# Side-chain swaps in a nanobody against an acyl carrier protein

Target, an acyl carrier protein from Selenomonadaceae: MNDVRNAILQMLSDLHDDIPGDVSMNLLDGGYIDSFDIANLVPEIEACFHIEIPPEAVIPENFLSVDSMAMMVQKLQKEK

Starting nanobody, numbered sequentially along the chain: EVQLVESGGGLVQAGGSLRLSCVASGITIETRIMAWYRQPPGNERDWVATILLEVKNYADSVKGRFTVSRDNAKNTLYLQMNSLEPEDTATYYCWDQKKNIWGQGTLVTVSS

Backbone model:
Amino acid sequence: MNDVRNAILQMLSDLHDDIPGDVSMNLLDGGYIDSFDIANLVPEIEACFHIEIPPEAVIPENFLSVDSMAMMVQKLQKEK
Amino acid sequence: EVQLVESGGGLVQAGGSLRLSCVASGITIETRIMAWYRQPPGNERDWVATILLEVKNYADSVKGRFTVSRDNAKNTLYLQMNSLEPEDTATYYCWDQKKNIWGQGTLVTVSS
């Protein structure tokens, strides 16, 4: 899980300089990321973890924080 | 200009080992999503392994036999291939996700 969170943090840091390191912080409601950032993150997450994110999983609650994204990834990896 | 140059391919007997290298220039691979793919003769290019930081993922067919790694000081991606089988015969390619750039490939032939 820490490795998954660190990878997601790296992806976010490539998009924005000011991403907080607190994996539980609400980035979406806090204004650190927006819907365009989510669109950019999806293919990176799919490539990094070699998973497919179904359209029904592309919802705000899965992208609120680094922890939220990590939990989504872990769930999708187990459902294979 | 981004370049990826693979090396280390060759002819090896079944059960043998090889280590492939991919030297990158024009990018720093330490924080990049990088991958190995392979193209068996007459077939499509298949995913083998992907790495970002400490996250590594493998195709089911190579799990436990292949290890992806990197040396940040040499800006080089590696693929350690153990317990090689004839079906591992392919041209192996290094890939950078962000730029969608491939190397020229290195041929691995595994004989019975």

All structures and binding effects here are computed rather than measured, so they may be mistaken.

## Design 1: Q97R

With Q97R in CDR3, the nanobody is predicted to bind more tightly. Its Gln97 only grazes the target's helical residues Glu44 and Ala47, whereas Arg97 lies against both and forms a salt bridge with Glu44. The longer reach and positive charge probably explain the gain, even though the binder's Ile33 loses contact with those same residues. This becomes the working design.

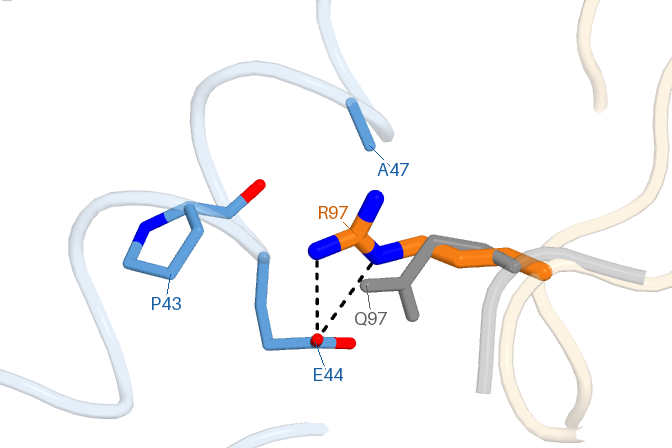
Q97R beside target Pro43, Glu44 and Ala47, with the old side chain in gray, the new one in orange and target residues in blue. Dashes in these pictures mark polar contacts in a single prediction; some don't hold up in repeat predictions, and the text doesn't count them.

## Design 2: L52G

The CDR2 swap L52G is predicted to be strongly deleterious. The binder's Leu52 covers a largely nonpolar patch formed by target Ala7, Met11 and Cys48, and with glycine there, no reliable binding arrangement emerges. Removing the side chain presumably leaves that patch uncovered. Leu52 stays.

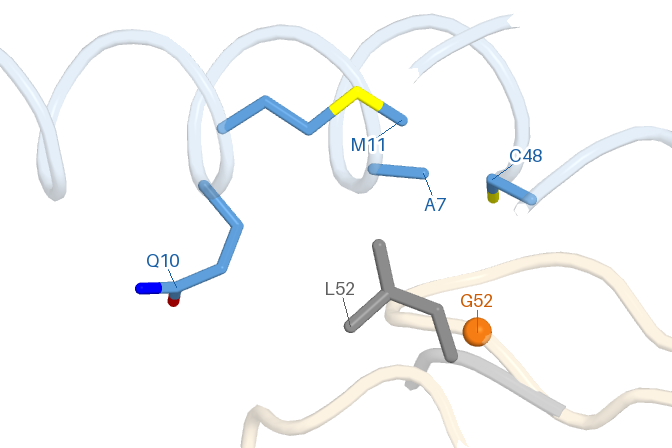
L52G, overlaid on the working design's pose, with target Ala7, Gln10, Met11 and Cys48.

## Design 3: L53F

Next door in CDR2, L53F gives a design predicted to bind far more weakly. Leu53 rests against Asn6 and Gln10 on a target helix, but the phenylalanine version cannot be placed with confidence. Both side chains are hydrophobic, so the trouble may be the size and rigidity of the ring. The swap is dropped.

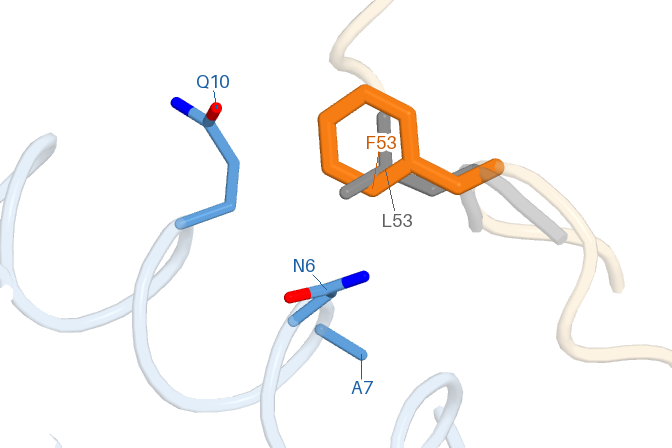
L53F with target Asn6, Ala7 and Gln10.

## Design 4: L52S

Predicted binding is much weaker with L52S. Leucine's contacts with target Ala7, Met11 and Cys48 give way to an uncertain pose. Serine is small and polar and, like glycine, probably lacks the nonpolar bulk to span this patch. The working design is unchanged.

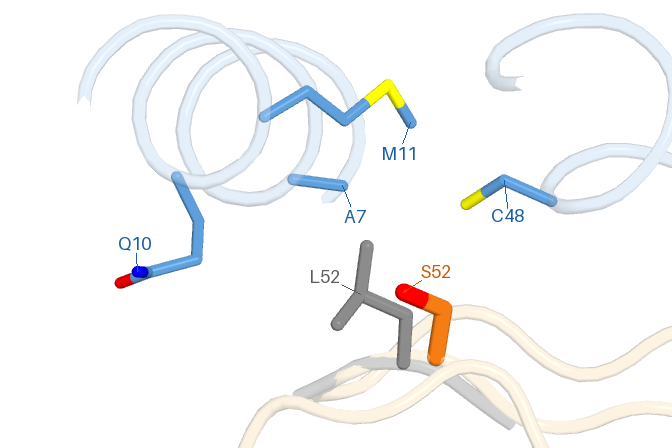
L52S with target Ala7, Gln10, Met11 and Cys48.

## Design 5: T31I

In CDR1, T31I is predicted to be deleterious. Threonine and isoleucine both sit against the target's Gln10, so the contacts do not explain the loss. A hydroxyl may simply suit this polar neighbour better than extra hydrocarbon does. Thr31 remains.

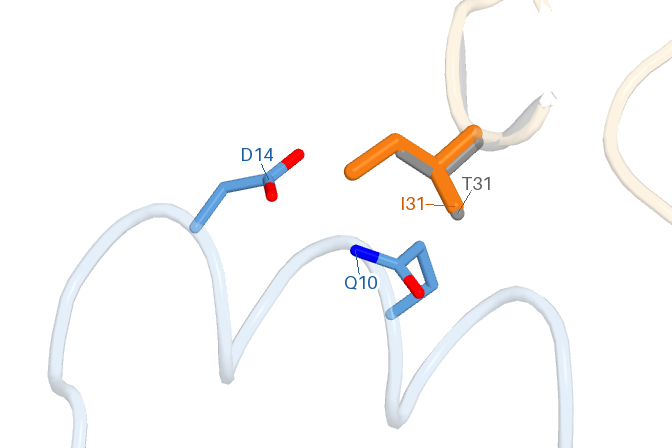
T31I with target Gln10 and Asp14.

## Design 6: L52I + R97D

Together, L52I + R97D are predicted to make the nanobody bind far more weakly. Beforehand, Leu52 covers the target's nonpolar patch and Arg97 pairs with target Glu44; afterwards, there is no dependable pose to inspect. Aspartate could repel Glu44, and isoleucine, which branches nearer the backbone, could fit the patch poorly. The effects cannot be separated, and neither swap is kept.

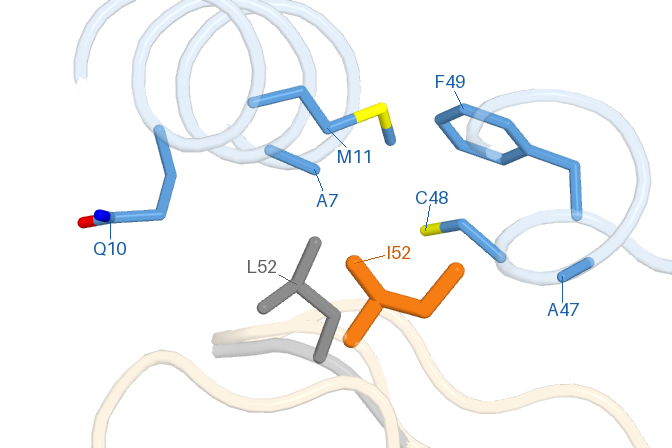
L52I, overlaid on the working design's pose, with target Ala7, Gln10, Met11, Ala47, Cys48 and Phe49.

## Design 7: I33L + L52M

The pair I33L + L52M is predicted to be beneficial. In CDR1, Ile33 touches target Cys48, while Leu33 also reaches Ala47. Met52 keeps leucine's contacts with target Ala7, Met11 and Cys48 and adds Gln10. Nearby, the binder's Val55 now meets target Cys48, and its Asn57 meets target His50.

Both swaps preserve hydrophobic character while changing shape, which may let the surfaces settle closer together. Neither can be credited alone, and both join Q97R in the working design.

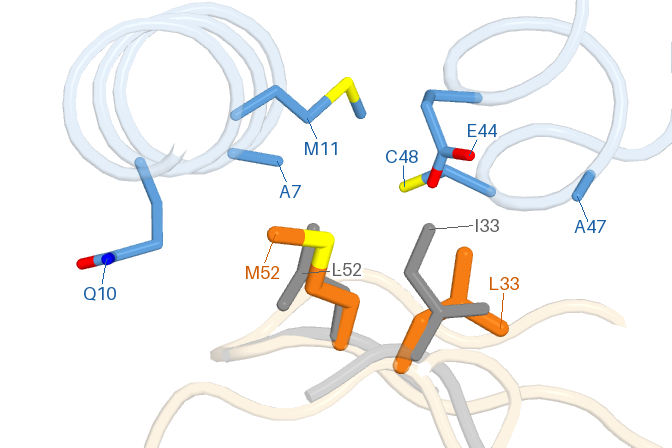
I33L + L52M with target Ala7, Gln10, Met11, Glu44, Ala47 and Cys48.

## Design 8: V55I

V55I, in CDR2, is predicted to be roughly neutral. Val55 contacts target Asp3, Cys48 and Phe49, and the larger isoleucine keeps these while extending to Val4. However, binder Asn57 loses its packing against target Phe49, as does binder Arg97 against target Glu44. Gains and losses may cancel, and Val55 stays.

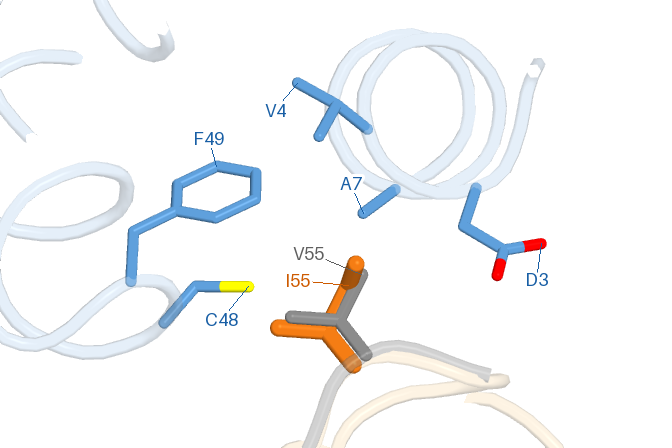
V55I with target Asp3, Val4, Ala7, Cys48 and Phe49.

## Design 9: V55L

With V55L, the design is predicted to bind more weakly. Leu55 retains target Asp3 and Phe49 but trades Cys48 for Ala7. Although binder Thr50 picks up target Cys48, binder Glu54 parts from target Asp3, and binder Asn57 stops packing against target Phe49 and His50.

Valine and isoleucine both branch at the beta carbon, so leucine's more distant branch may be what unsettles its neighbours. The swap is discarded.

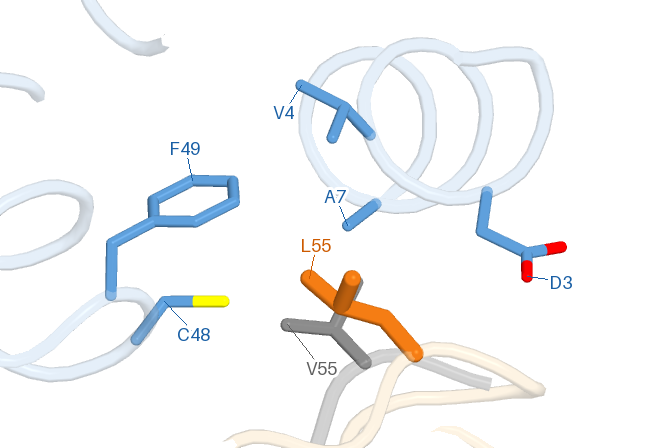
V55L with target Asp3, Val4, Ala7, Cys48 and Phe49.

## Design 10: N57E

Tighter binding is predicted for the CDR2 swap N57E. Asn57 hydrogen-bonds to the backbone of target Cys48 and lies against Phe49 and His50. Glu57 keeps the packing against both rings but hydrogen-bonds to target Gln77 instead. Its longer side chain, ending in a good hydrogen-bond acceptor, plausibly reaches the new partner without leaving the rings. Glu57 enters the working design.

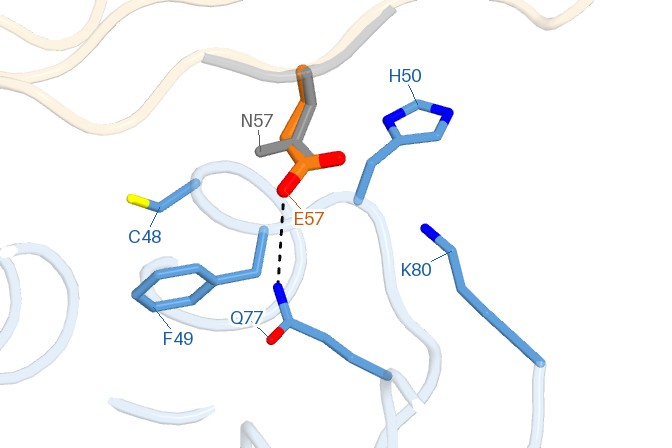
N57E with target Cys48, Phe49, His50, Gln77 and Lys80.

## Design 11: T50G

T50G leaves predicted binding about the same. The binder's Thr50, in CDR2, only brushes target Ala47 and Cys48, and glycine makes no lasting contact. Binder Met52 also loses touch with target Ala7, apparently at little cost. This threonine seems to contribute little, but removing it brings no gain, so it stays.

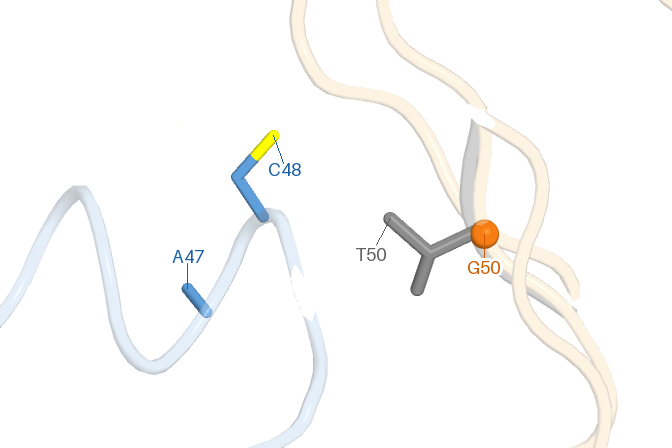
T50G with target Ala47 and Cys48.

## Design 12: E54T + R97K

The combination E54T + R97K is predicted to be deleterious. In CDR2, Thr54 hydrogen-bonds to target Asp3, which Glu54 merely rests against. Lys97 preserves arginine's contacts with target Glu44 and Ala47, including the salt bridge.

Elsewhere, binder Met52 loses target Ala7, and binder Glu57 loses its hydrogen bond to target Gln77. These indirect losses may outweigh the new bond, though neither swap can be singled out. Both are dropped.

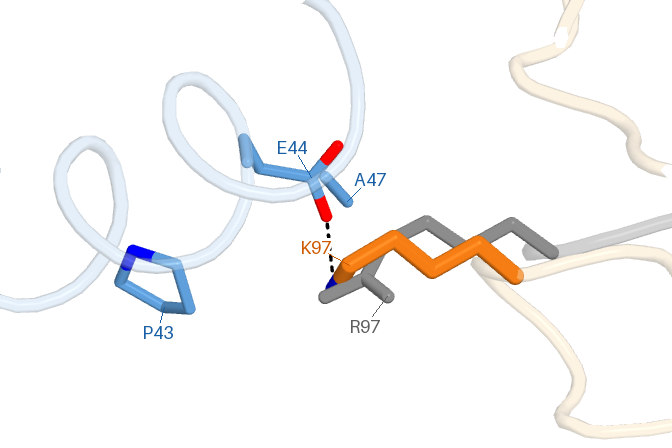
R97K with target Pro43, Glu44 and Ala47.

## Design 13: V55P

A nanobody carrying V55P is predicted to bind much more weakly. Valine nestles against target Asp3, Cys48 and Phe49, while the proline version finds no convincing placement. Proline restricts the backbone and removes its amide hydrogen, which could distort CDR2. The working design keeps Val55.

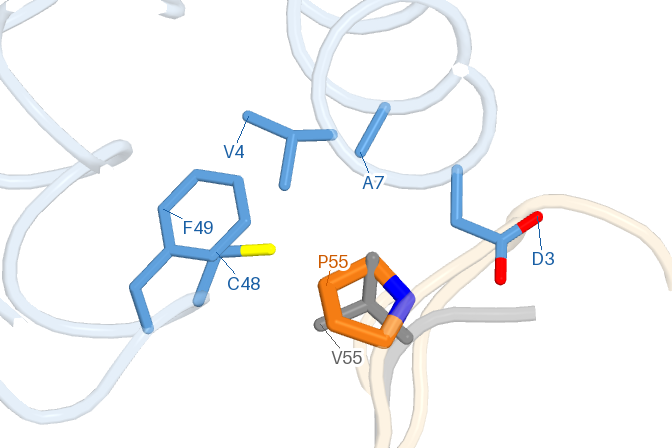
V55P, overlaid on the working design's pose, with target Asp3, Val4, Ala7, Cys48 and Phe49.

## Design 14: E57Y + R97K

E57Y + R97K is predicted to be strongly deleterious. Tyr57 keeps glutamate's contact with target Phe49 and the hydrogen bond to Gln77, but loses target His50, which now hydrogen-bonds to binder Thr50. Lys97 again retains the packing and salt bridge of arginine.

Tyrosine's bulk or missing charge may matter, but R97K is never tried alone, so the blame cannot be divided. Neither swap is carried forward.

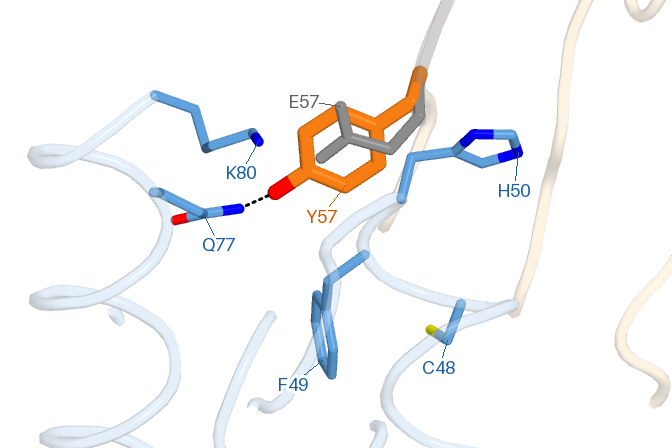
E57Y with target Cys48, Phe49, His50, Gln77 and Lys80.

## Design 15: E54P

Far weaker binding is predicted with E54P. Proline touches target Asp3, as glutamate does. Binder Val55 loses target Cys48, however, while binder Arg97 gains a hydrogen bond to the backbone of target Pro43. These modest shifts hardly explain so large a loss, and backbone strain in CDR2 is one possibility. Glu54 stays.

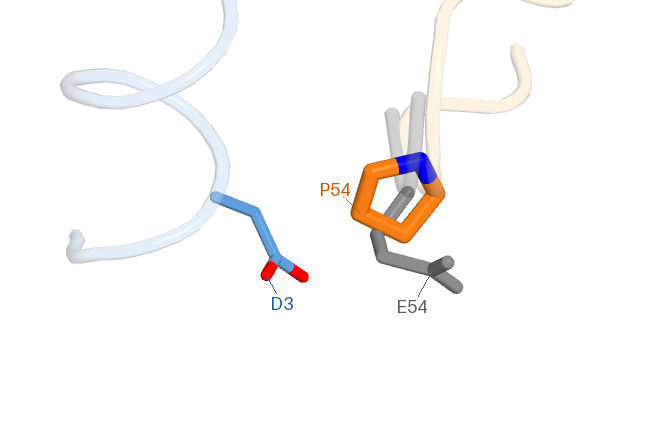
E54P with target Asp3.

## Design 16: E54Y

The swap E54Y is predicted to be deleterious. Tyr54 and Glu54 both lie against target Asp3, so the contacts offer no explanation. Removing a negative charge beside an aspartate might seem helpful, but that simple reasoning does not anticipate this result. The working design is unchanged.

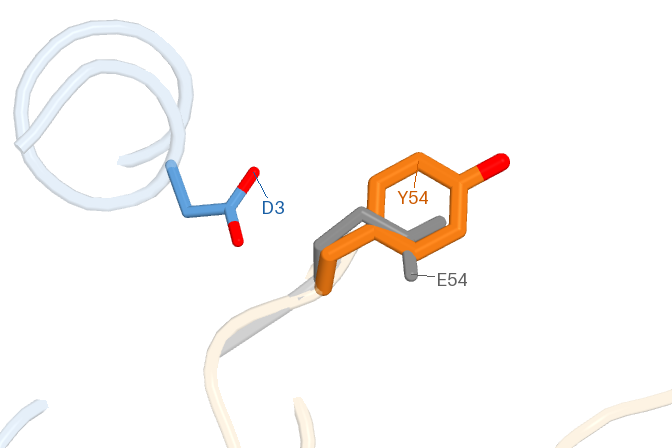
E54Y with target Asp3.

## The final design: I33L + L52M + N57E + Q97R

Design 10 is the best overall. It is predicted to bind far more tightly than the starting nanobody, and its interface is modelled with confidence.

Final sequence: EVQLVESGGGLVQAGGSLRLSCVASGITIETRLMAWYRQPPGNERDWVATIMLEVKEYADSVKGRFTVSRDNAKNTLYLQMNSLEPEDTATYYCWDRKKNIWGQGTLVTVSS

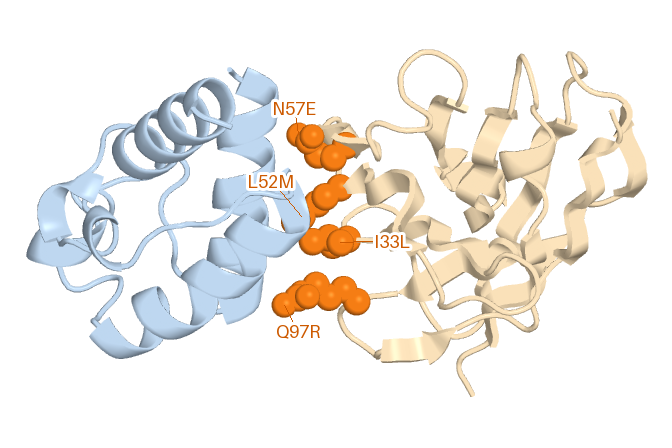
The whole final complex, with the target in pale blue, the binder in pale orange and the side chains changed by I33L + L52M + N57E + Q97R as orange spheres.

## What this target wants from a binder

The predictions favor a hydrophobic centre. Binder Met52 covers target Ala7, Gln10, Met11 and Cys48, and binder Leu33, introduced with it, covers target Ala47 and Cys48. At binder position 55, a beta-branched valine or isoleucine suits target Cys48 and Phe49.

Around this centre, they favor long polar side chains: Arg97 for a salt bridge with target Glu44, and Glu57 to reach target Gln77 while lying against Phe49 and His50. The binder's original Thr31, Leu53 and Glu54 fare better than the replacements tried, and its framework Trp47, never varied, rests against target His50.

The predictions disfavor very small side chains at binder position 52, aromatic rings at 53 or 54, proline at 54 or 55, leucine at 55 and isoleucine at 31. Replacing Arg97 or putting tyrosine at 57 also looks risky, although that evidence comes only from paired swaps.